# A minibinder against a Musicola carrier domain

A proline, its ring offering a compact nonpolar surface, sits beside a largely hydrophobic helix face edged with glutamates. This was the binding site on the target, a carrier domain-containing protein from Musicola.

Target sequence: MSLDLYYDDVVAAIGLVLETDDLSELSPHTHLERDLGFTSGVFIELLMYLEERVDDLSINPVTLDTEQIATIEALCRFIHTQRENNASCA

Starting sequence of the 93-residue minibinder: SRLIREVEALKDYFAEKLRERLRAGVEITPDRFVNYVQLYFVFARHLIRRAGGVTGRERREIRRINAQTFRAAARLLRRAGRRDLLRALRALQ

Co-folded model of the target and the binder:
């Protein structure tokens, strides 16, 4: 469910922060750090971009566990959880 | 050490991207800026955890790097005339 909703947005955001069109090898299992070489700064850029692009997304840095965003699939689940928490507690 | 180099790289990237956003005129509210700063600390802690902890010497050096990060951000915000963001930055200390 979360993959269907967020995968395309996540893949597009990855392309923007890495400044590449070559996204054909990405999959839900792709590891951002190990497979794509994400540094901590690039992670921050990705999260800020997603917050700007995904409606009603407000990322809570205080509770963020970096394992929740380790793969594309995990990031999709994380986005979904953050949005549902915002909708429930708004 | 590798940990210190990674934290310094995080500092440099954070400062560079803040500069780019300020120059580009990207709308930055105080709330979004606070999140940006807090993300810096989230990922600094991640680096420490991945390294398996920190020595006393490394802890002191990371404190020094964090202070440099705040000073660099403050200079950028002053030059951009963003007193609202500068107040938010100081409140985080």
């Amino acid at each position: 469910m979360s993959l269907d909703l967020y995968y395309d947005d996540v893949v597009a955001a990855i392309g923007l922060v890495l400044e590449t069109d070559d996204l054909s090898e990405l999959s839900p299992h792709t590891h951002l750090e190990r497979d794509l070489g994400f540094t901590s700064g690039v992670f921050i850029e990705l999260l800020m971009y997603l917050e700007e692009r995904v409606d009603d997304l407000s990322i809570n840095p205080v509770t963020l566990d970096t394992e929740q965003i380790a793969t594309i699939e995990a990031l999709c689940r994380f986005i979904h959880t953050q949005r549902e928490n915002n909708a429930s507690c708004a | 050490s590798r940990l210190i180099r990674e934290v310094e790289a995080l500092k440099d990237y954070f400062a560079e991207k803040l500069r780019e956003r300020l120059r580009a005129g990207v709308e930055i509210t105080p709330d979004r800026f606070v999140n940006y700063v807090q993300l810096y600390f989230v990922f600094a802690r991640h680096l420490i955890r991945r390294a398996g902890g920190v020595t006393g010497r490394e802890r002191r050096e990371i404190r020094r790097i964090n202070a440099q990060t705040f000073r660099a951000a403050a200079r950028l915000l002053r030059r951009a005339g963003r007193r609202d963001l500068l107040r938010a930055l100081r409140a985080l200390q």

All structures and binding effects described here were computed, and none was measured.

The binder's second helix laid Tyr36, Leu39, Val42 and Phe43 across a target patch that included Ile44, Leu47, Met48 and that proline, Pro61. Its first helix lay along target Ser40, Gly41, Val42 and Glu45. Each candidate was made from the working design, the best so far, and compared with it.

## Q38G

Q38G left predicted binding about the same and was not kept. Binder Gln38, in helix 2, had rested on target Pro61, which glycine scarcely reached. Nearby contacts shifted, with gains as well as losses, so the glutamine's packing seemed dispensable.

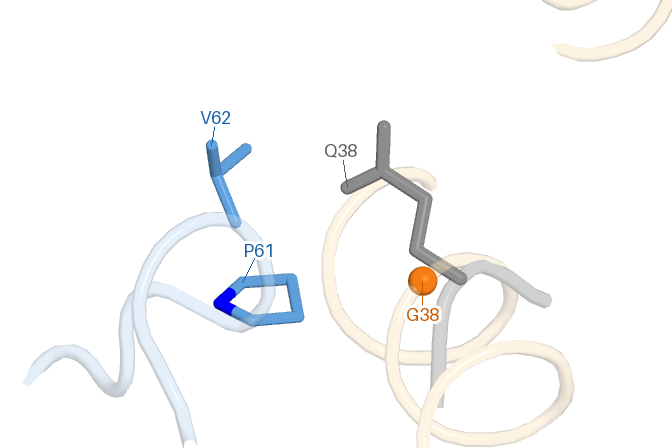
Q38G beside target Pro61 and Val62, with the old side chain gray, the new one orange and target residues blue, as in all the close-ups. Throughout, dashed lines are the polar contacts of just the one model drawn; only those that persist from model to model count as bonds in the text.

## N35A and L39M

Together, N35A and L39M were predicted to diminish binding. In helix 2, Asn35 had touched target Pro61, while Leu39 lay against Ile44, Leu47, Met48 and Pro61. The candidate could not be placed reliably, and neither the smaller alanine nor the more flexible methionine could be blamed alone.

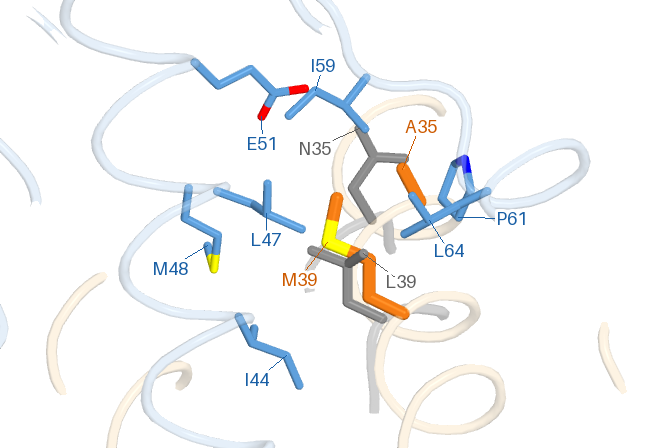
N35A and L39M near target Ile44, Leu47, Met48 and Pro61.

## Y40M and F43D

The calculation strongly disfavored Y40M with F43D, and found no dependable binding mode. Binder Tyr40 had only grazed target Ile44, but binder Phe43 had nestled among the target's Ser40, Phe43, Ile44, Leu47, Thr66 and Ile69. Putting a carboxylate in that mostly nonpolar pocket was probably costly, although the mutations were not separated.

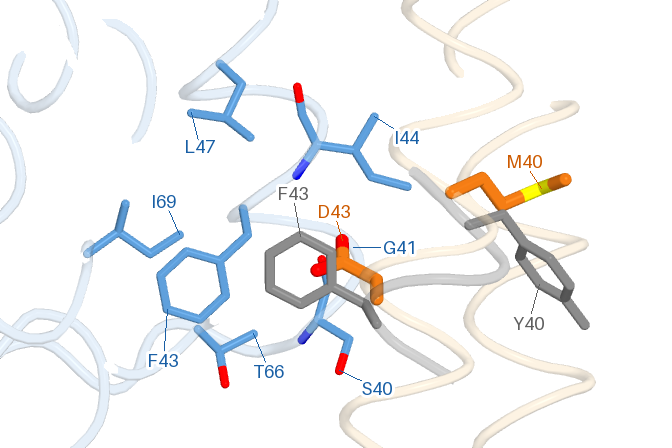
Y40M and F43D by target Ser40, Phe43, Ile44, Leu47, Thr66 and Ile69.

## N35R and L39G

N35R with L39G came out far behind in the prediction, with the binder's position uncertain. Glycine removed the leucine side chain from the hydrophobic patch and tends to loosen helices, while arginine brought bulk and charge next to target Pro61. Either could have contributed.

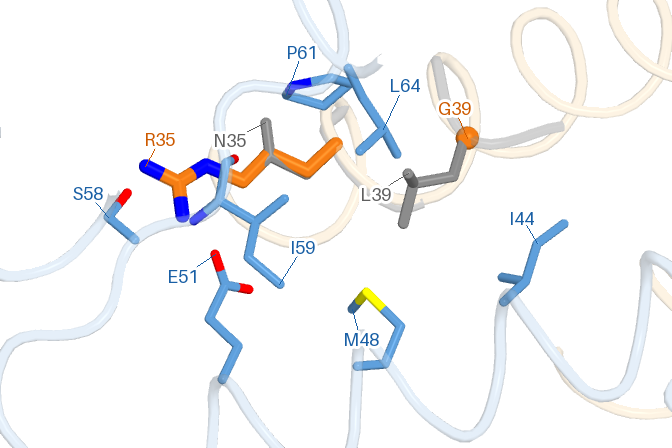
N35R and L39G laid onto the earlier design's pose, near target Ile44, Met48 and Pro61.

## K17R

K17R made no appreciable difference to computed binding, so lysine stayed. This helix 1 position kept its positive charge, and arginine, like lysine, only brushed target Glu45.

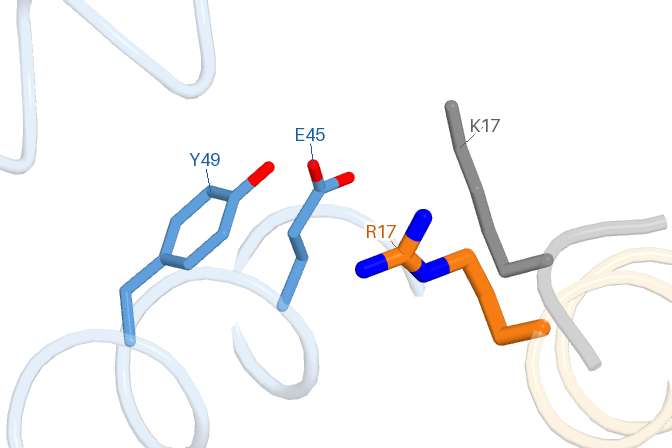
K17R near target Glu45 and Tyr49.

## L10R and Q38L

L10R and Q38L together were computed to be highly unfavorable, leaving no trustworthy model of the complex. Binder Leu10 had lain against target Ser40, and Gln38 against Pro61. A long, charged arginine may have fitted poorly at the first site, but tolerance of glycine at 38 did not clear leucine there.

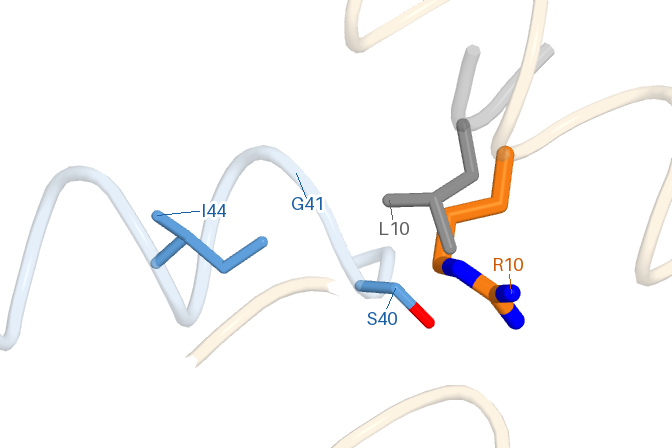
L10R beside target Ser40, Gly41 and Ile44.

## I4V and Y13W

I4V with Y13W was predicted to boost binding, and this candidate became the working design. Binder position 4 made no consistent target contact with either side chain. At 13, tyrosine had covered target Gly41 and Val42, whereas tryptophan covered Gly41 and Ile44. Binder Lys17 gained a salt bridge to Glu45, and Leu39 drew away from Leu47 and Met48. The larger ring was a plausible contributor, but its effect was not isolated from Val4.

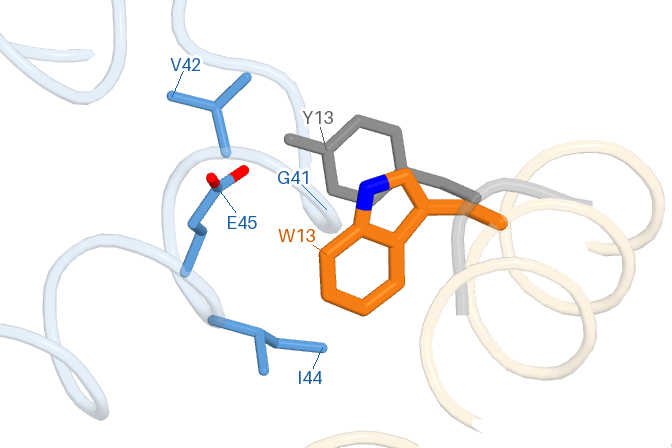
Y13W over target Gly41, Val42, Ile44 and Glu45.

## R21K and L39I

The candidate carrying R21K and L39I was predicted to bind much more weakly. Lys21, in helix 1, preserved the arginine's salt bridge to target Glu52. Ile39 retained the leucine's packing on Ile44 and Pro61 and added Leu64. These contacts did not explain the drop.

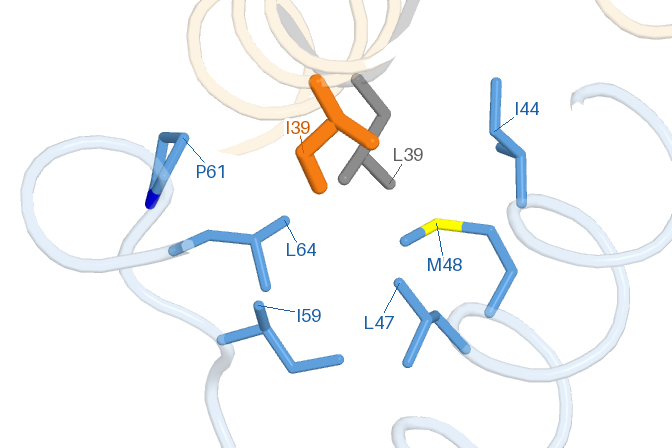
L39I among target Ile44, Leu47, Met48, Pro61 and Leu64.

## R32M

R32M was strongly disfavored by the calculation. Arg32, in helix 2, had formed salt bridges with target Glu51 and Glu52; with methionine, the binder had no well-defined placement. A long neutral chain apparently could not replace the charge at this acidic edge.

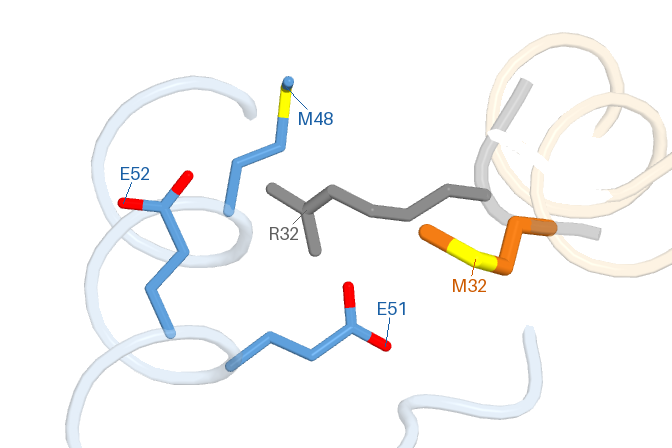
R32M near target Met48, Glu51 and Glu52.

## V42I

V42I sharply diminished predicted binding, and the docking became uncertain. Binder Val42 had fitted against target Pro61 and Leu64. Isoleucine is only one carbon larger, which suggested very little spare room there.

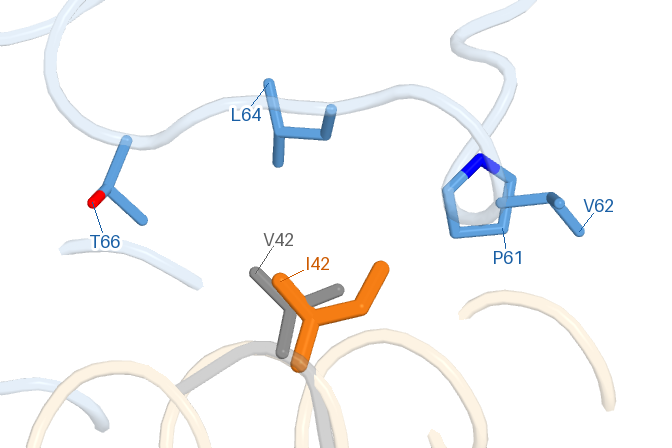
V42I beside target Pro61, Val62, Leu64 and Thr66.

## L39V

With L39V, the prediction fell far behind and gave no reliable pose. Binder Leu39 had reached target Ile44 and Pro61. Valine, shorter and branched close to the backbone, probably covered that surface less well and is also a poorer helix former.

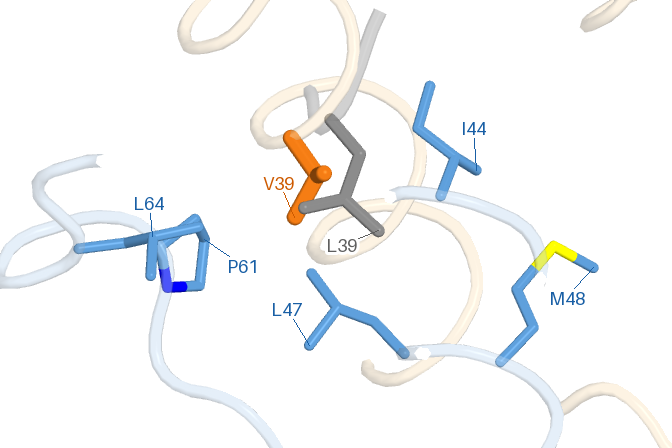
L39V facing target Ile44, Leu47, Met48, Pro61 and Leu64.

## F43W

F43W was computed to be very unfavorable, and no convincing complex emerged. The pocket around binder Phe43, bounded by target residues including Phe43, Ile44 and Thr66, may have been too small for an indole. Aromatic character alone was not enough.

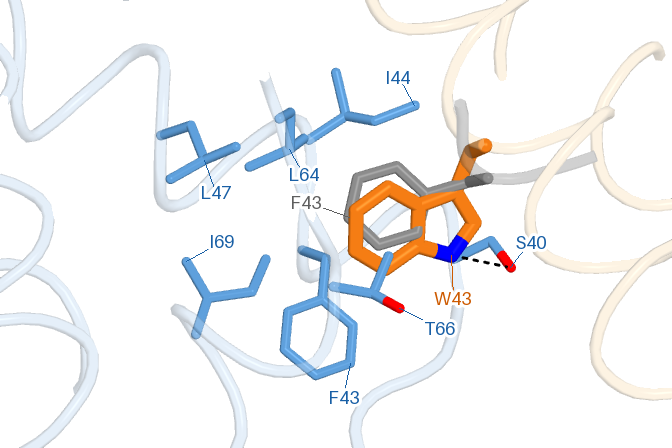
F43W among target Ser40, Phe43, Ile44, Leu47, Thr66 and Ile69.

## W13G

W13G was predicted to weaken binding greatly, leaving the binder's orientation unresolved. Trp13 had covered target Gly41 and Ile44. A target glycine leaves exposed backbone on which a flat ring can lie, and removing the ring presumably sacrificed that fit, perhaps along with some helix stability.

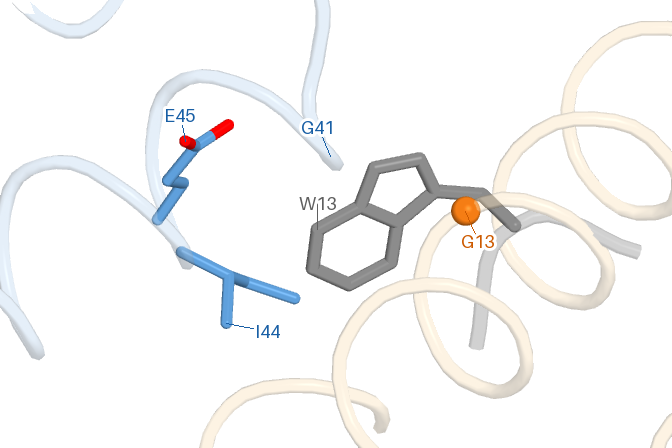
W13G opposite target Gly41, Ile44 and Glu45.

## L39W

L39W came out ahead in the prediction and was carried into the working design. Where leucine had touched target Ile44 and Pro61, tryptophan also reached Leu47, Met48, Glu51, Ile59 and Leu64, and hydrogen-bonded to the Ile59 backbone. Binder Arg49 gained a hydrogen bond to Thr66, while Arg32 lost its bridge to Glu52. The indole seemed to fill a broad hollow while finding a partner for its NH.

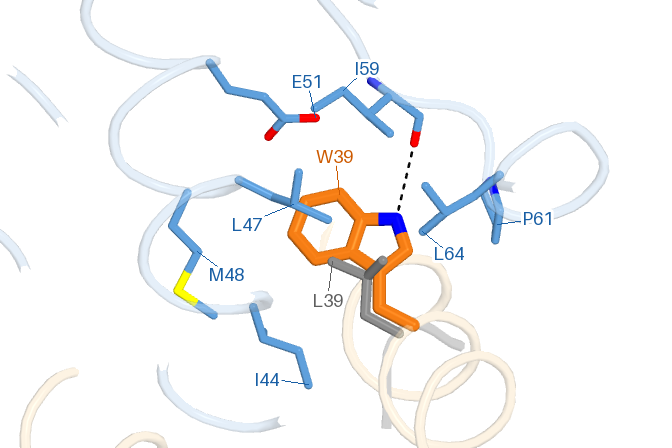
L39W among target Ile44, Leu47, Met48, Glu51, Ile59, Pro61 and Leu64.

## R32W

The calculation put R32W far behind. Tryptophan traded the salt bridge to target Glu51 for packing on Met48. Binder Trp39 lost its Glu51 contact and its bond to Ile59, and Arg21 lost Glu52. New polar contacts to target Glu45 and Asp65 evidently did not compensate. As with methionine, the missing charge was a likely cause.

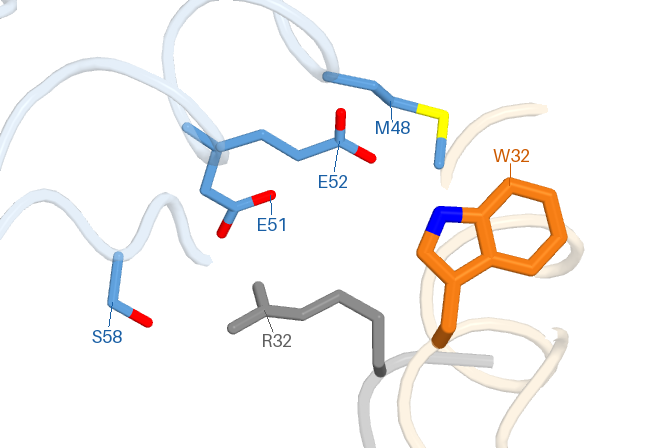
R32W near target Met48, Glu51, Glu52 and Ser58.

## N35F

N35F was predicted to diminish binding severely, and the model lost any assured pose. Binder Asn35 had sat against target Pro61, a helical turn from Trp39. A phenyl ring may have crowded this partly polar corner.

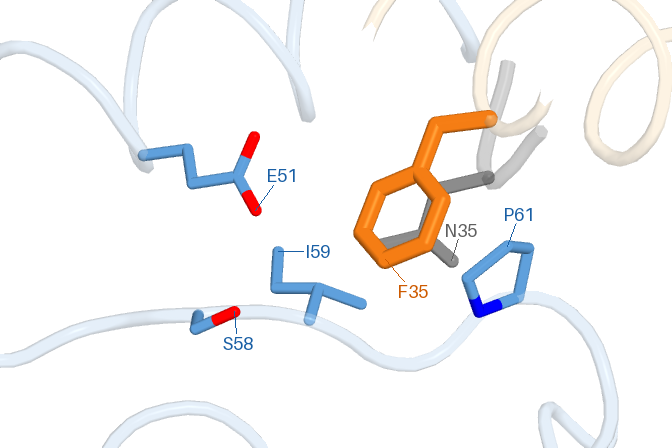
N35F beside target Glu51, Ser58, Ile59 and Pro61.

## W13Y

W13Y was predicted to bind far more tightly and became the working design. Tryptophan had by now been lying on target Gly41, Ile44 and Glu45. The restored tyrosine covered Gly41, Val42 and Glu45 and hydrogen-bonded to Glu45. Binder Phe14 took up the Ile44 contact, Arg32 bonded to the Glu51 backbone and Asn35 to Glu51, though Arg49 released Thr66.

Tryptophan at 13 had arrived with Val4, when position 39 was still leucine. The preferred ring may therefore have depended on Trp39, or the earlier gain may have come from Val4.

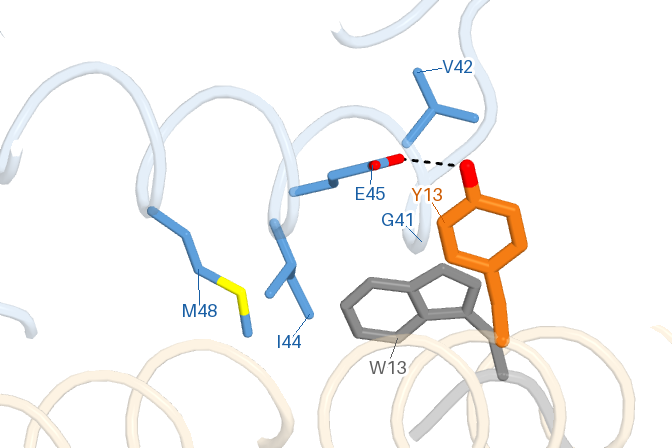
W13Y over target Gly41, Val42, Ile44, Glu45 and Met48.

## Y40N

Y40N was computed to be strongly unfavorable and was dropped. Asparagine packed on target Ile44, which tyrosine had hardly touched, and binder Tyr36 also gained contact there. However, Phe14 lost Ile44, and the hydrogen bonds from Arg32 and Asn35 to Glu51 disappeared. Tyr40 may have supported the binder's own interface geometry.

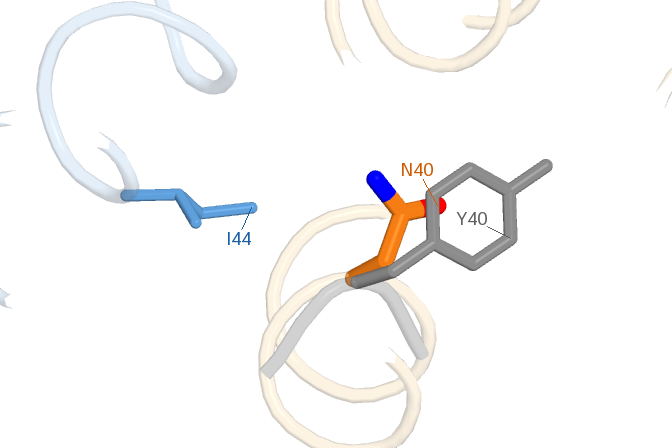
Y40N beside target Ile44.

## The final design

The best design was the W13Y candidate, which differed from the start only by I4V and L39W. It came out far ahead of the start in the prediction, with a confidently modelled interface.

Final sequence: SRLVREVEALKDYFAEKLRERLRAGVEITPDRFVNYVQWYFVFARHLIRRAGGVTGRERREIRRINAQTFRAAARLLRRAGRRDLLRALRALQ

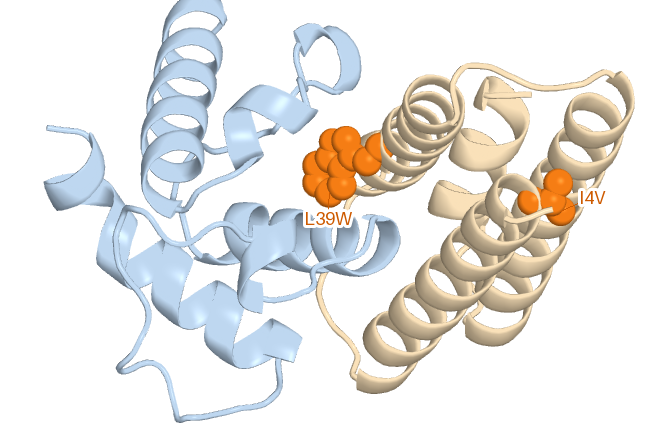
The final complex, with the target pale blue, the binder pale orange and the side chains that differ from the start as orange spheres.

## What this target wants

The predictions favored a hydrophobic center with a particular size at each binder position. Position 39 did best with tryptophan, spanning target Ile44 to Leu64 and bonding to the Ile59 backbone. Position 43 favored phenylalanine in the neighboring pocket, and 42 a small valine against Pro61 and Leu64. Alongside Trp39, position 13 favored tyrosine, with its ring over Gly41 and its hydroxyl available to Glu45.

Around that center, the models favored positive and polar partners for the acidic rim, most clearly Arg32 and Asn35 at target Glu51. Binder Lys17, Arg21 and Arg50 paired with Glu45, Glu52 and Glu33 respectively, and His46 bonded to Thr66, though their individual worth was not established.

The calculations argued against enlarging 42 or 43, shrinking 39, removing the ring at 13, or putting hydrophobic residues at 32 or a bulky ring at 35. They also favored keeping Tyr40, despite how little of the target it touched.